User: What surface of the bacterial ribonuclease VapC does this nanobody cover?

Target: MILDTSGLLAAIDSDQRSHAAARRAIEADGGPFILSPFVLAELDYLLATRVGRGAQLALLDEVGRGAYRLERFTATDVARATEVLRRYEDLDLGLTDASNVVLSRRHGVSDILTLDERHFRVLSAAENRPFRLLPADL

Starting nanobody: EVQLVESGGGLVQAGGSLRLSCAASGFTFEYSAMGWYRQAPGKQRVVVASITPIGARNYPDSVKGRFTISRDNAKNTVYLQMNSLKPEDTAVYYCAKIESVIEHPDHWGQGTQVTVSS

Co-folded model of the target and the binder:
Amino acid sequence: MILDTSGLLAAIDSDQRSHAAARRAIEADGGPFILSPFVLAELDYLLATRVGRGAQLALLDEVGRGAYRLERFTATDVARATEVLRRYEDLDLGLTDASNVVLSRRHGVSDILTLDERHFRVLSAAENRPFRLLPADL
Amino acid sequence: EVQLVESGGGLVQAGGSLRLSCAASGFTFEYSAMGWYRQAPGKQRVVVASITPIGARNYPDSVKGRFTISRDNAKNTVYLQMNSLKPEDTAVYYCAKIESVIEHPDHWGQGTQVTVSS
Repeated sequence: MILDTSGLLAAIDSDQRSHAAARRAIEADGGPFILSPFVLAELDYLLATRVGRGAQLALLDEVGRGAYRLERFTATDVARATEVLRRYEDLDLGLTDASNVVLSRRHGVSDILTLDERHFRVLSAAENRPFRLLPADL
Repeated sequence: EVQLVESGGGLVQAGGSLRLSCAASGFTFEYSAMGWYRQAPGKQRVVVASITPIGARNYPDSVKGRFTISRDNAKNTVYLQMNSLKPEDTAVYYCAKIESVIEHPDHWGQGTQVTVSS
């Protein structure tokens, strides 16, 4: 399962409408939980500003213990992400979204924890398959 | 003060099932990773399940597919469902609060004995 910013935020922040559904999606999955470094950076900021320092440090502690697979992202991977951005230029994608596509292809994984249906319904996962959007697709 | 209270241990025949519970208090449970550890006679205490604050679960291969850790943040409770039990699962089972700054948990329950007879 690939962890996107909006999906992981929903699982952490109990005030999110999709909190219970996002938690259920994680609990039903056996892993690995694949984490882009760009998702981690976005979520660090969002937790610190919207949820609280306790939630921020809890996520960082779990990443540091290896509970989530924090992926390397090299210059070659950035070039692959840039190809995604160019191919889907009409979607107004960011590097973070494109990084999840690159990681989907690296691991052969099409399951993504996200609330961003606008982007991930259009993007192709590994082997040119559609993403399965959790928790929406259950 | 951190308190962890295990329950649900007992004697069971091989192939049977048990459900362990751990009541936690004295810390922010929803921000803490939790684990189940076991110690067989003459052996080191080893992890058999862990769960993140948001419900991501990890198991060693020896129990994967047989054991399930879960948590209820509203009740400050961690569970271990143990199925297809084997005599080699015989041990004292401990609930632990997992700390990020140490490799070994500082806070343990008293333990609950699980005995699997053949």

Advisor: It covers a mostly helical face, where the target's nonpolar Ala11, Ile12, Ile26, Phe33 and Ala58, along with Tyr68, lie among the charged Arg23, Glu27, Asp61, Glu62 and Arg65. The binder reaches it mainly through CDR2, with help from CDR1 and CDR3. Numbering is sequential along each chain, not by an antibody scheme. All structures and changes in binding here are predictions, not measurements.

User: What does the binder substitution Pro53Met, in CDR2, do in the first round?

Advisor: It gives a far better predicted binder, which becomes the incumbent, the design to build on and beat. Proline rests against the target's Glu62 and makes a backbone hydrogen bond to Arg23. Methionine keeps both, adds a backbone bond to Glu62, and reaches the target's Ile12, Ala58 and Leu59. Its flexible, nonpolar side chain probably fills space that proline leaves empty, and its backbone has the NH donor that proline lacks.

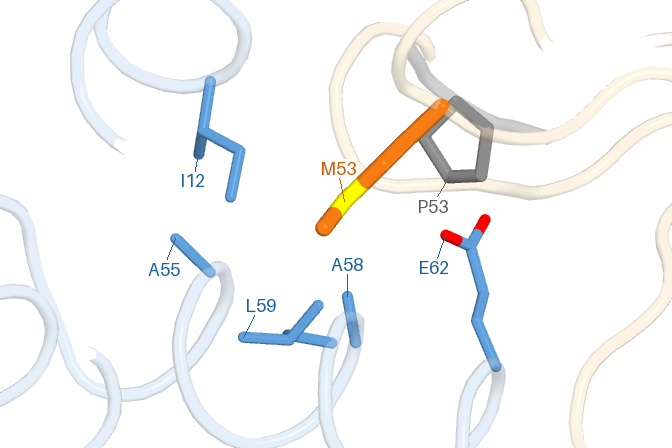
Pro53Met, with the old side chain gray, the new one orange, and target residues Ile12, Ala55, Ala58, Leu59 and Glu62 blue. Here and below, any dashes link polar atoms that lie close in one sampled model; only those that persist from model to model count as bonds in the text.

User: What about Glu99Ala, in CDR3?

Advisor: Predicted binding is about the same, so the incumbent stays. Glutamate's backbone hydrogen bond to the target's Arg65 gives way to a glancing contact. The acidic side chain seems to offer little net benefit.

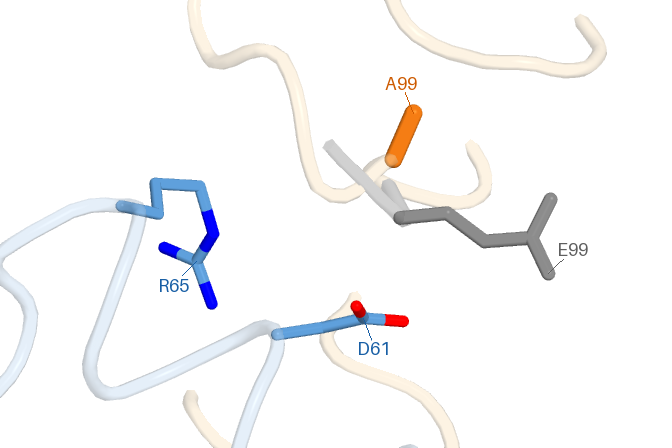
Glu99Ala beside the target's Asp61 and Arg65.

User: And Ile98Trp, next door?

Advisor: That is a predicted loss and is dropped. Either side chain lies against the target's Arg65, but with tryptophan the binder's Glu99 loses its backbone bond to that arginine. The bulky ring may shift the loop.

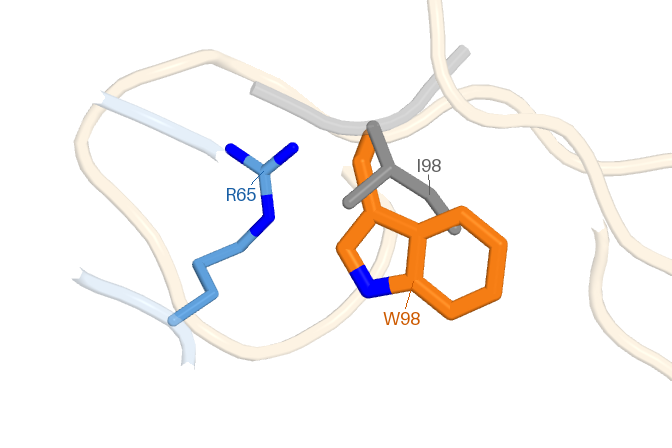
Ile98Trp with the target's Arg65.

User: How does Glu99Gly compare?

Advisor: It is expected to be a stronger binder and becomes the incumbent. The backbone bond to the target's Arg65 survives, and the binder's Ala33 now meets the target's Glu62. Alanine also removes the charge without helping, so glycine's minimal size or backbone freedom is the likelier explanation.

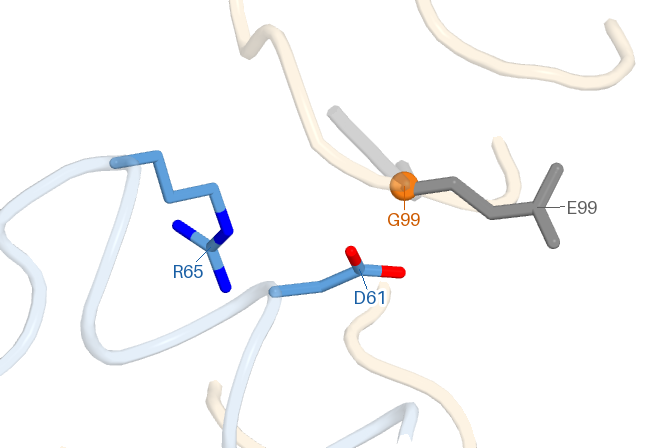
Glu99Gly beside the target's Asp61 and Arg65.

User: What happens with Met53Lys and Ala56Met in CDR2, plus Gly99Tyr?

Advisor: The predicted loss is large, and none is kept. The variant cannot be placed reliably on the target, so its contacts are unknown. Lysine would bring charge to methionine's nonpolar niche, while the other substitutions add bulk near the target's Phe33 and Arg65. Any of them could be responsible.

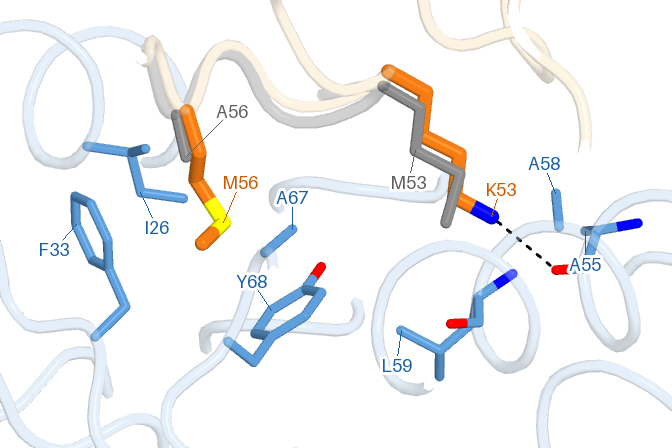
Met53Lys and Ala56Met, with target residues including Phe33, Ala58 and Leu59.

User: And Ile54Tyr and Gly55Val in CDR2, with Ser100Glu in CDR3?

Advisor: This variant is far inferior by the score and is set aside. Isoleucine nestles among the target's Ala11, Ile12, Ile26 and Tyr68, with a backbone bond to Arg23. Tyrosine reaches the target's Leu8 and Glu62 and bonds to the Ala67 backbone, but gives up Ala11, Ile12 and the Arg23 bond. Valine presses against the target's Arg23 and Glu27, and glutamate brings a like charge near its Asp61. The binder's Thr52 also loses the target's Tyr68, and its Ala33 loses Glu62. Crowding and repulsion may both contribute.

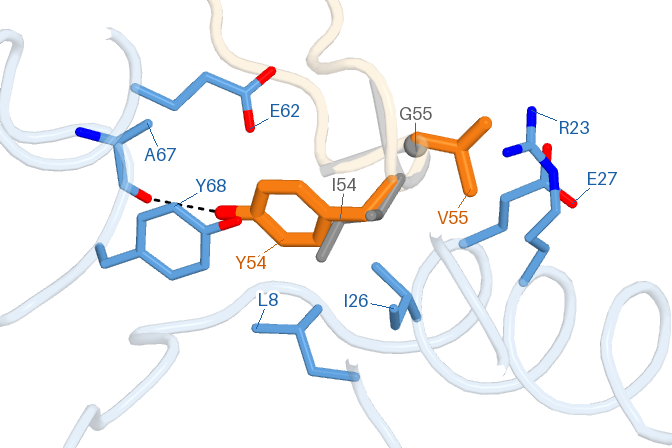
Ile54Tyr and Gly55Val, with target residues including Leu8, Arg23, Ile26 and Tyr68.

User: What does Thr52Tyr do alone in CDR2?

Advisor: It makes a poorer predicted binder, so threonine stays. Threonine touches the target's Glu62 and Tyr68 and hydrogen-bonds to the latter. Tyrosine keeps Glu62 but trades Tyr68 for Ala67. The binder's Ile54 also loses its bond to the target's Arg23, and its Ala33 parts from Glu62, suggesting that the ring displaces its neighbours.

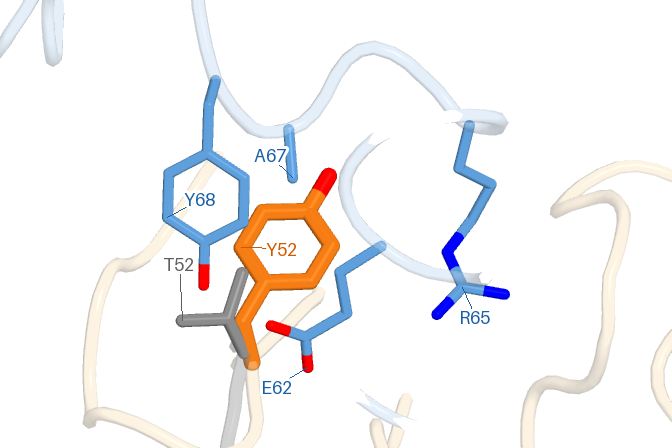
Thr52Tyr among the target's Glu62, Arg65, Ala67 and Tyr68.

User: How about Tyr31Arg in CDR1, with Ile54Pro and Arg57Met in CDR2?

Advisor: It is expected to be a much weaker binder, and the incumbent stands. No trustworthy arrangement of the complex emerges. In the incumbent, Tyr31 covers the target's Val51, Gly54 and Ala55, Ile54 occupies the nonpolar patch, and Arg57 bonds to the backbone of the target's Glu27. All three sites change together, so the cause cannot be isolated.

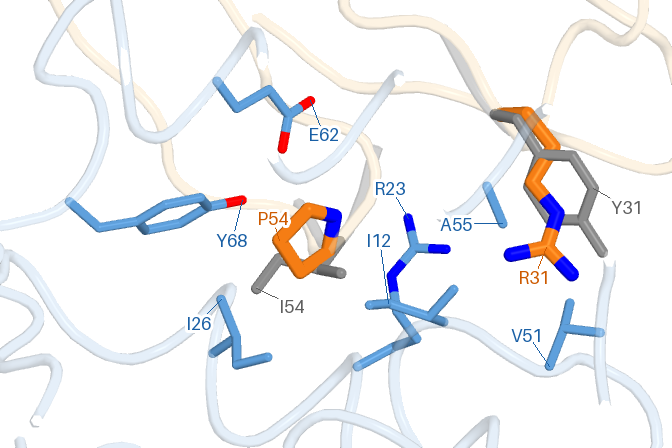
Ile54Pro and Tyr31Arg laid onto the earlier design's pose, with target residues including Ile12, Ile26, Val51 and Ala55.

User: And Arg57Tyr by itself?

Advisor: It is level by the score and is not adopted. The hydrogen bond to the target's Glu27 backbone is replaced by contact with its Gly30. Either that bond matters little or the new contact compensates.

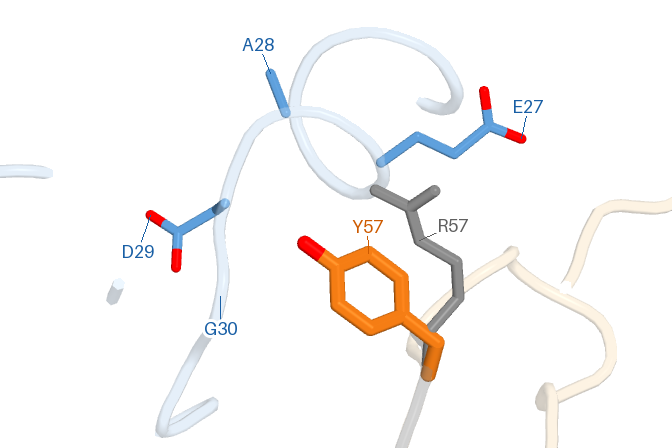
Arg57Tyr beside the target's Glu27, Ala28, Asp29 and Gly30.

User: What comes of Tyr31Met and Ala33Asp in CDR1, together with Ile98Tyr?

Advisor: A predicted loss, so none carries forward. Methionine holds only Ala55 of the target patch that Tyr31 covers. Aspartate forms a salt bridge with the target's Arg65 but sits against its negatively charged Glu62, which may cancel the benefit. Tyrosine at 98 meets Arg65, as isoleucine does. Each substitution's share is unclear.

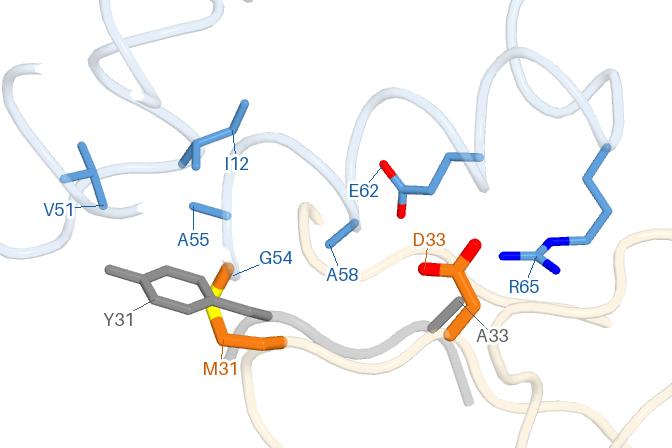
Tyr31Met and Ala33Asp, with target residues including Val51, Ala55, Glu62 and Arg65.

User: Suppose Ile98Tyr comes with Tyr31Gln and Ser100Gln?

Advisor: That combination is inferior to the incumbent by the score and is dropped. Glutamine at 31 keeps the target's Gly54 and Ala55 but misses Val51. Tyrosine at 98 still lies along the target's Arg65, and glutamine at 100 only grazes its Asp61. This round and the previous one share both the lost Val51 contact and Ile98Tyr, so either could matter.

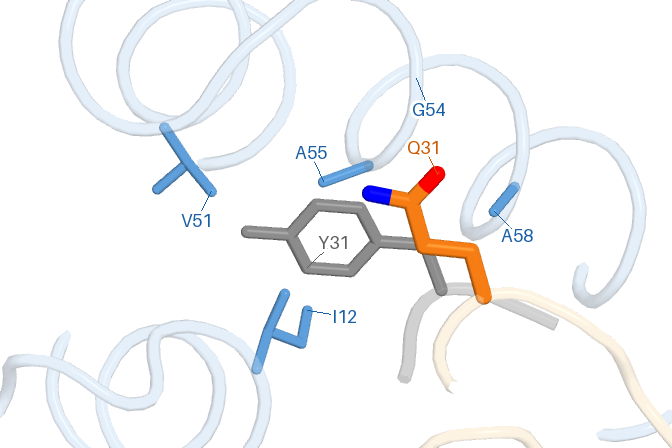
Tyr31Gln, with target residues including Val51, Gly54 and Ala55.

User: What about Ile102Leu, in CDR3?

Advisor: Predicted binding is essentially unchanged, and isoleucine stays. Both isomers merely brush the target's Arg65, so moving the branch point probably alters little at the interface.

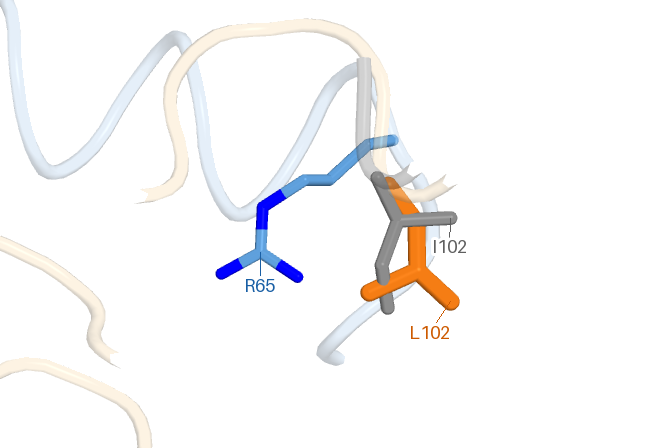
Ile102Leu near the target's Arg65.

User: And Gly99His?

Advisor: It is a poorer predicted binder, so glycine remains. Histidine keeps the backbone bond to the target's Arg65 and adds a hydrogen bond to its Asp61, but the binder's Ala33 loses touch with the target's Glu62. Accommodating the ring may cost more than the extra bond returns.

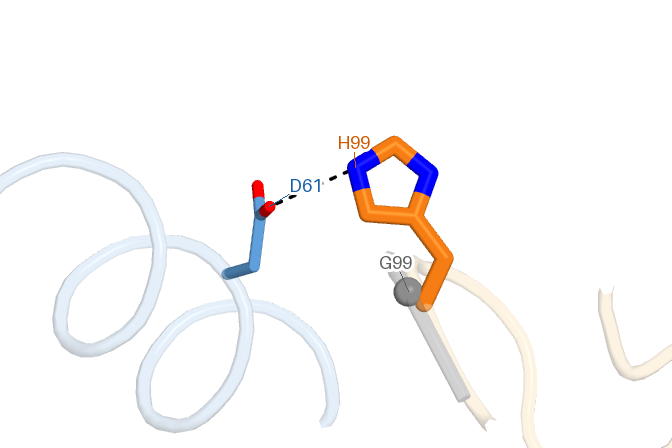
Gly99His with the target's Asp61.

User: How do Thr52His, Ala56Tyr and Arg57His fare together?

Advisor: They bring a large predicted loss and are discarded. Histidine at 52 exchanges the target's Tyr68 for Ala67, as tyrosine does there. Tyrosine at 56 keeps the target's Phe33 and adds Ala67, while histidine at 57 finds no lasting partner. The binder's Ala33 contact goes too. The result fits a preference for threonine at 52, though this round does not isolate it.

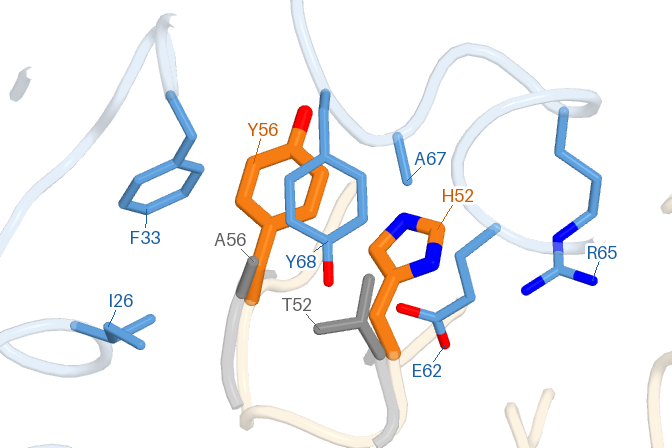
Thr52His and Ala56Tyr, with target residues including Phe33, Glu62, Ala67 and Tyr68.

User: What about Arg57Lys and Asn58Gln in CDR2, with Val101Ser in CDR3?

Advisor: This variant is superior by the score and becomes the incumbent. Lysine lies against the target's Glu27 instead of bonding to its backbone. Glutamine, one carbon longer than the unengaged asparagine, hydrogen-bonds to the backbone of the target's Ala67. Serine skims the target's Arg65, where valine has no stable contact. The new bond is a plausible contributor, but the credit belongs to the set. The binder's Ala33 loses the target's Glu62 here too, so that contact appears dispensable.

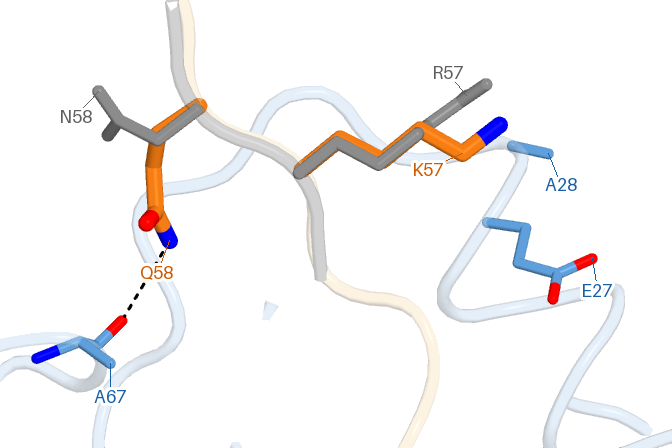
Arg57Lys and Asn58Gln with the target's Glu27, Ala28 and Ala67.

User: What does Ile102Asp do?

Advisor: It roughly ties by the score, leaving the incumbent in place. Aspartate could in principle pair with the target's Arg65, but like isoleucine it makes only a faint contact.

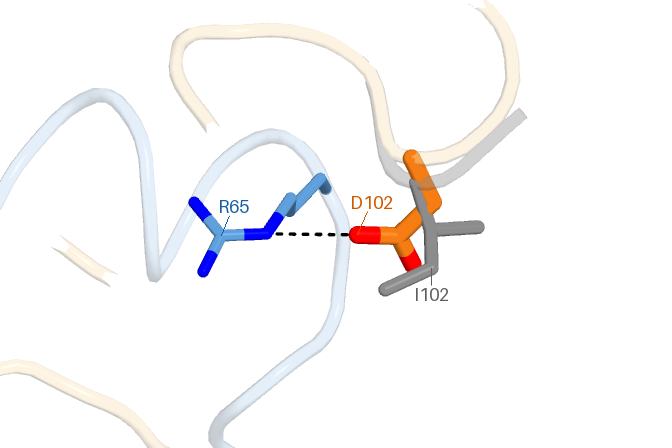
Ile102Asp near the target's Arg65.

User: And Glu30Lys and Tyr31Asp in CDR1, with Ile102Pro?

Advisor: The result is expected to be a weaker binder and is not kept. Lysine loses glutamate's marginal contact with the target's Ser14. Aspartate retains the target's Ala55 but not Val51 or Gly54, while proline settles against its Arg65. A short, charged side chain probably covers Tyr31's nonpolar patch poorly, although the other substitutions may contribute.

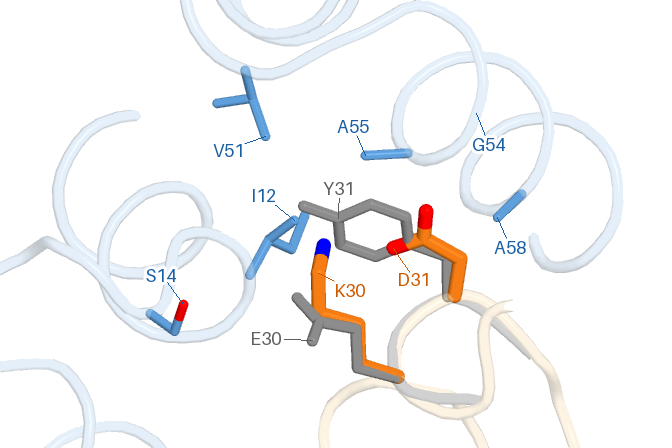
Tyr31Asp and Glu30Lys, with target residues including Ser14, Val51, Gly54 and Ala55.

User: Which design ranks highest overall?

Advisor: The one carrying Pro53Met, Arg57Lys, Asn58Gln, Glu99Gly and Val101Ser. It is a far better predicted binder than the start, and its interface is modelled with confidence.

Its sequence: EVQLVESGGGLVQAGGSLRLSCAASGFTFEYSAMGWYRQAPGKQRVVVASITMIGAKQYPDSVKGRFTISRDNAKNTVYLQMNSLKPEDTAVYYCAKIGSSIEHPDHWGQGTQVTVSS

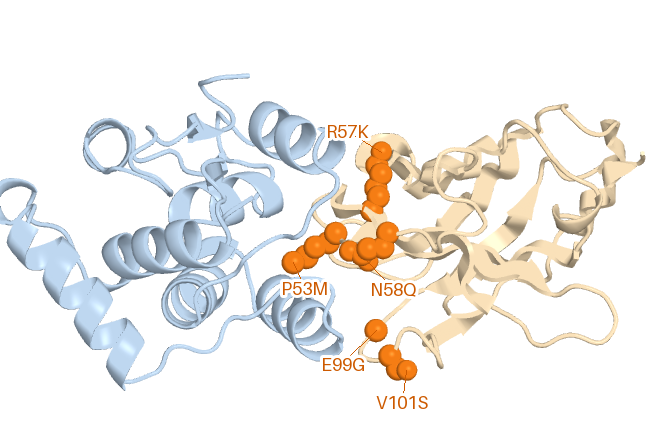
The whole final complex, with the target pale blue, the binder pale orange, and side chains that differ from the start as orange spheres.

User: So what does this target want from a binder?

Advisor: The predictions favor an interface carried by CDR2. Methionine at 53, reaching the target's Ile12, Ala58 and Leu59, has the clearest support. Beside it, they favor a small hydrogen-bonding threonine at 52 for the target's Tyr68. The best design also places an aliphatic Ile54 against the target's Leu8, Ala11, Ile12 and Ile26, a small Ala56 against its Phe33, Lys57 against its Glu27, and Gln58 by its Ala67 backbone. In CDR1, an aromatic Tyr31 covers the target's Val51, Gly54 and Ala55. Support for those five choices comes from combined substitutions.

In CDR3, the predictions favor isoleucine over tryptophan at 98 and glycine at 99, both facing the target's Arg65. Binder positions 57 and 102 tolerate some variety. The predictions argue against rings at 52 and 99 and, less certainly, against charge at 31 or 53, tyrosine or proline at 54, and acidic side chains beside the target's Asp61 or Glu62.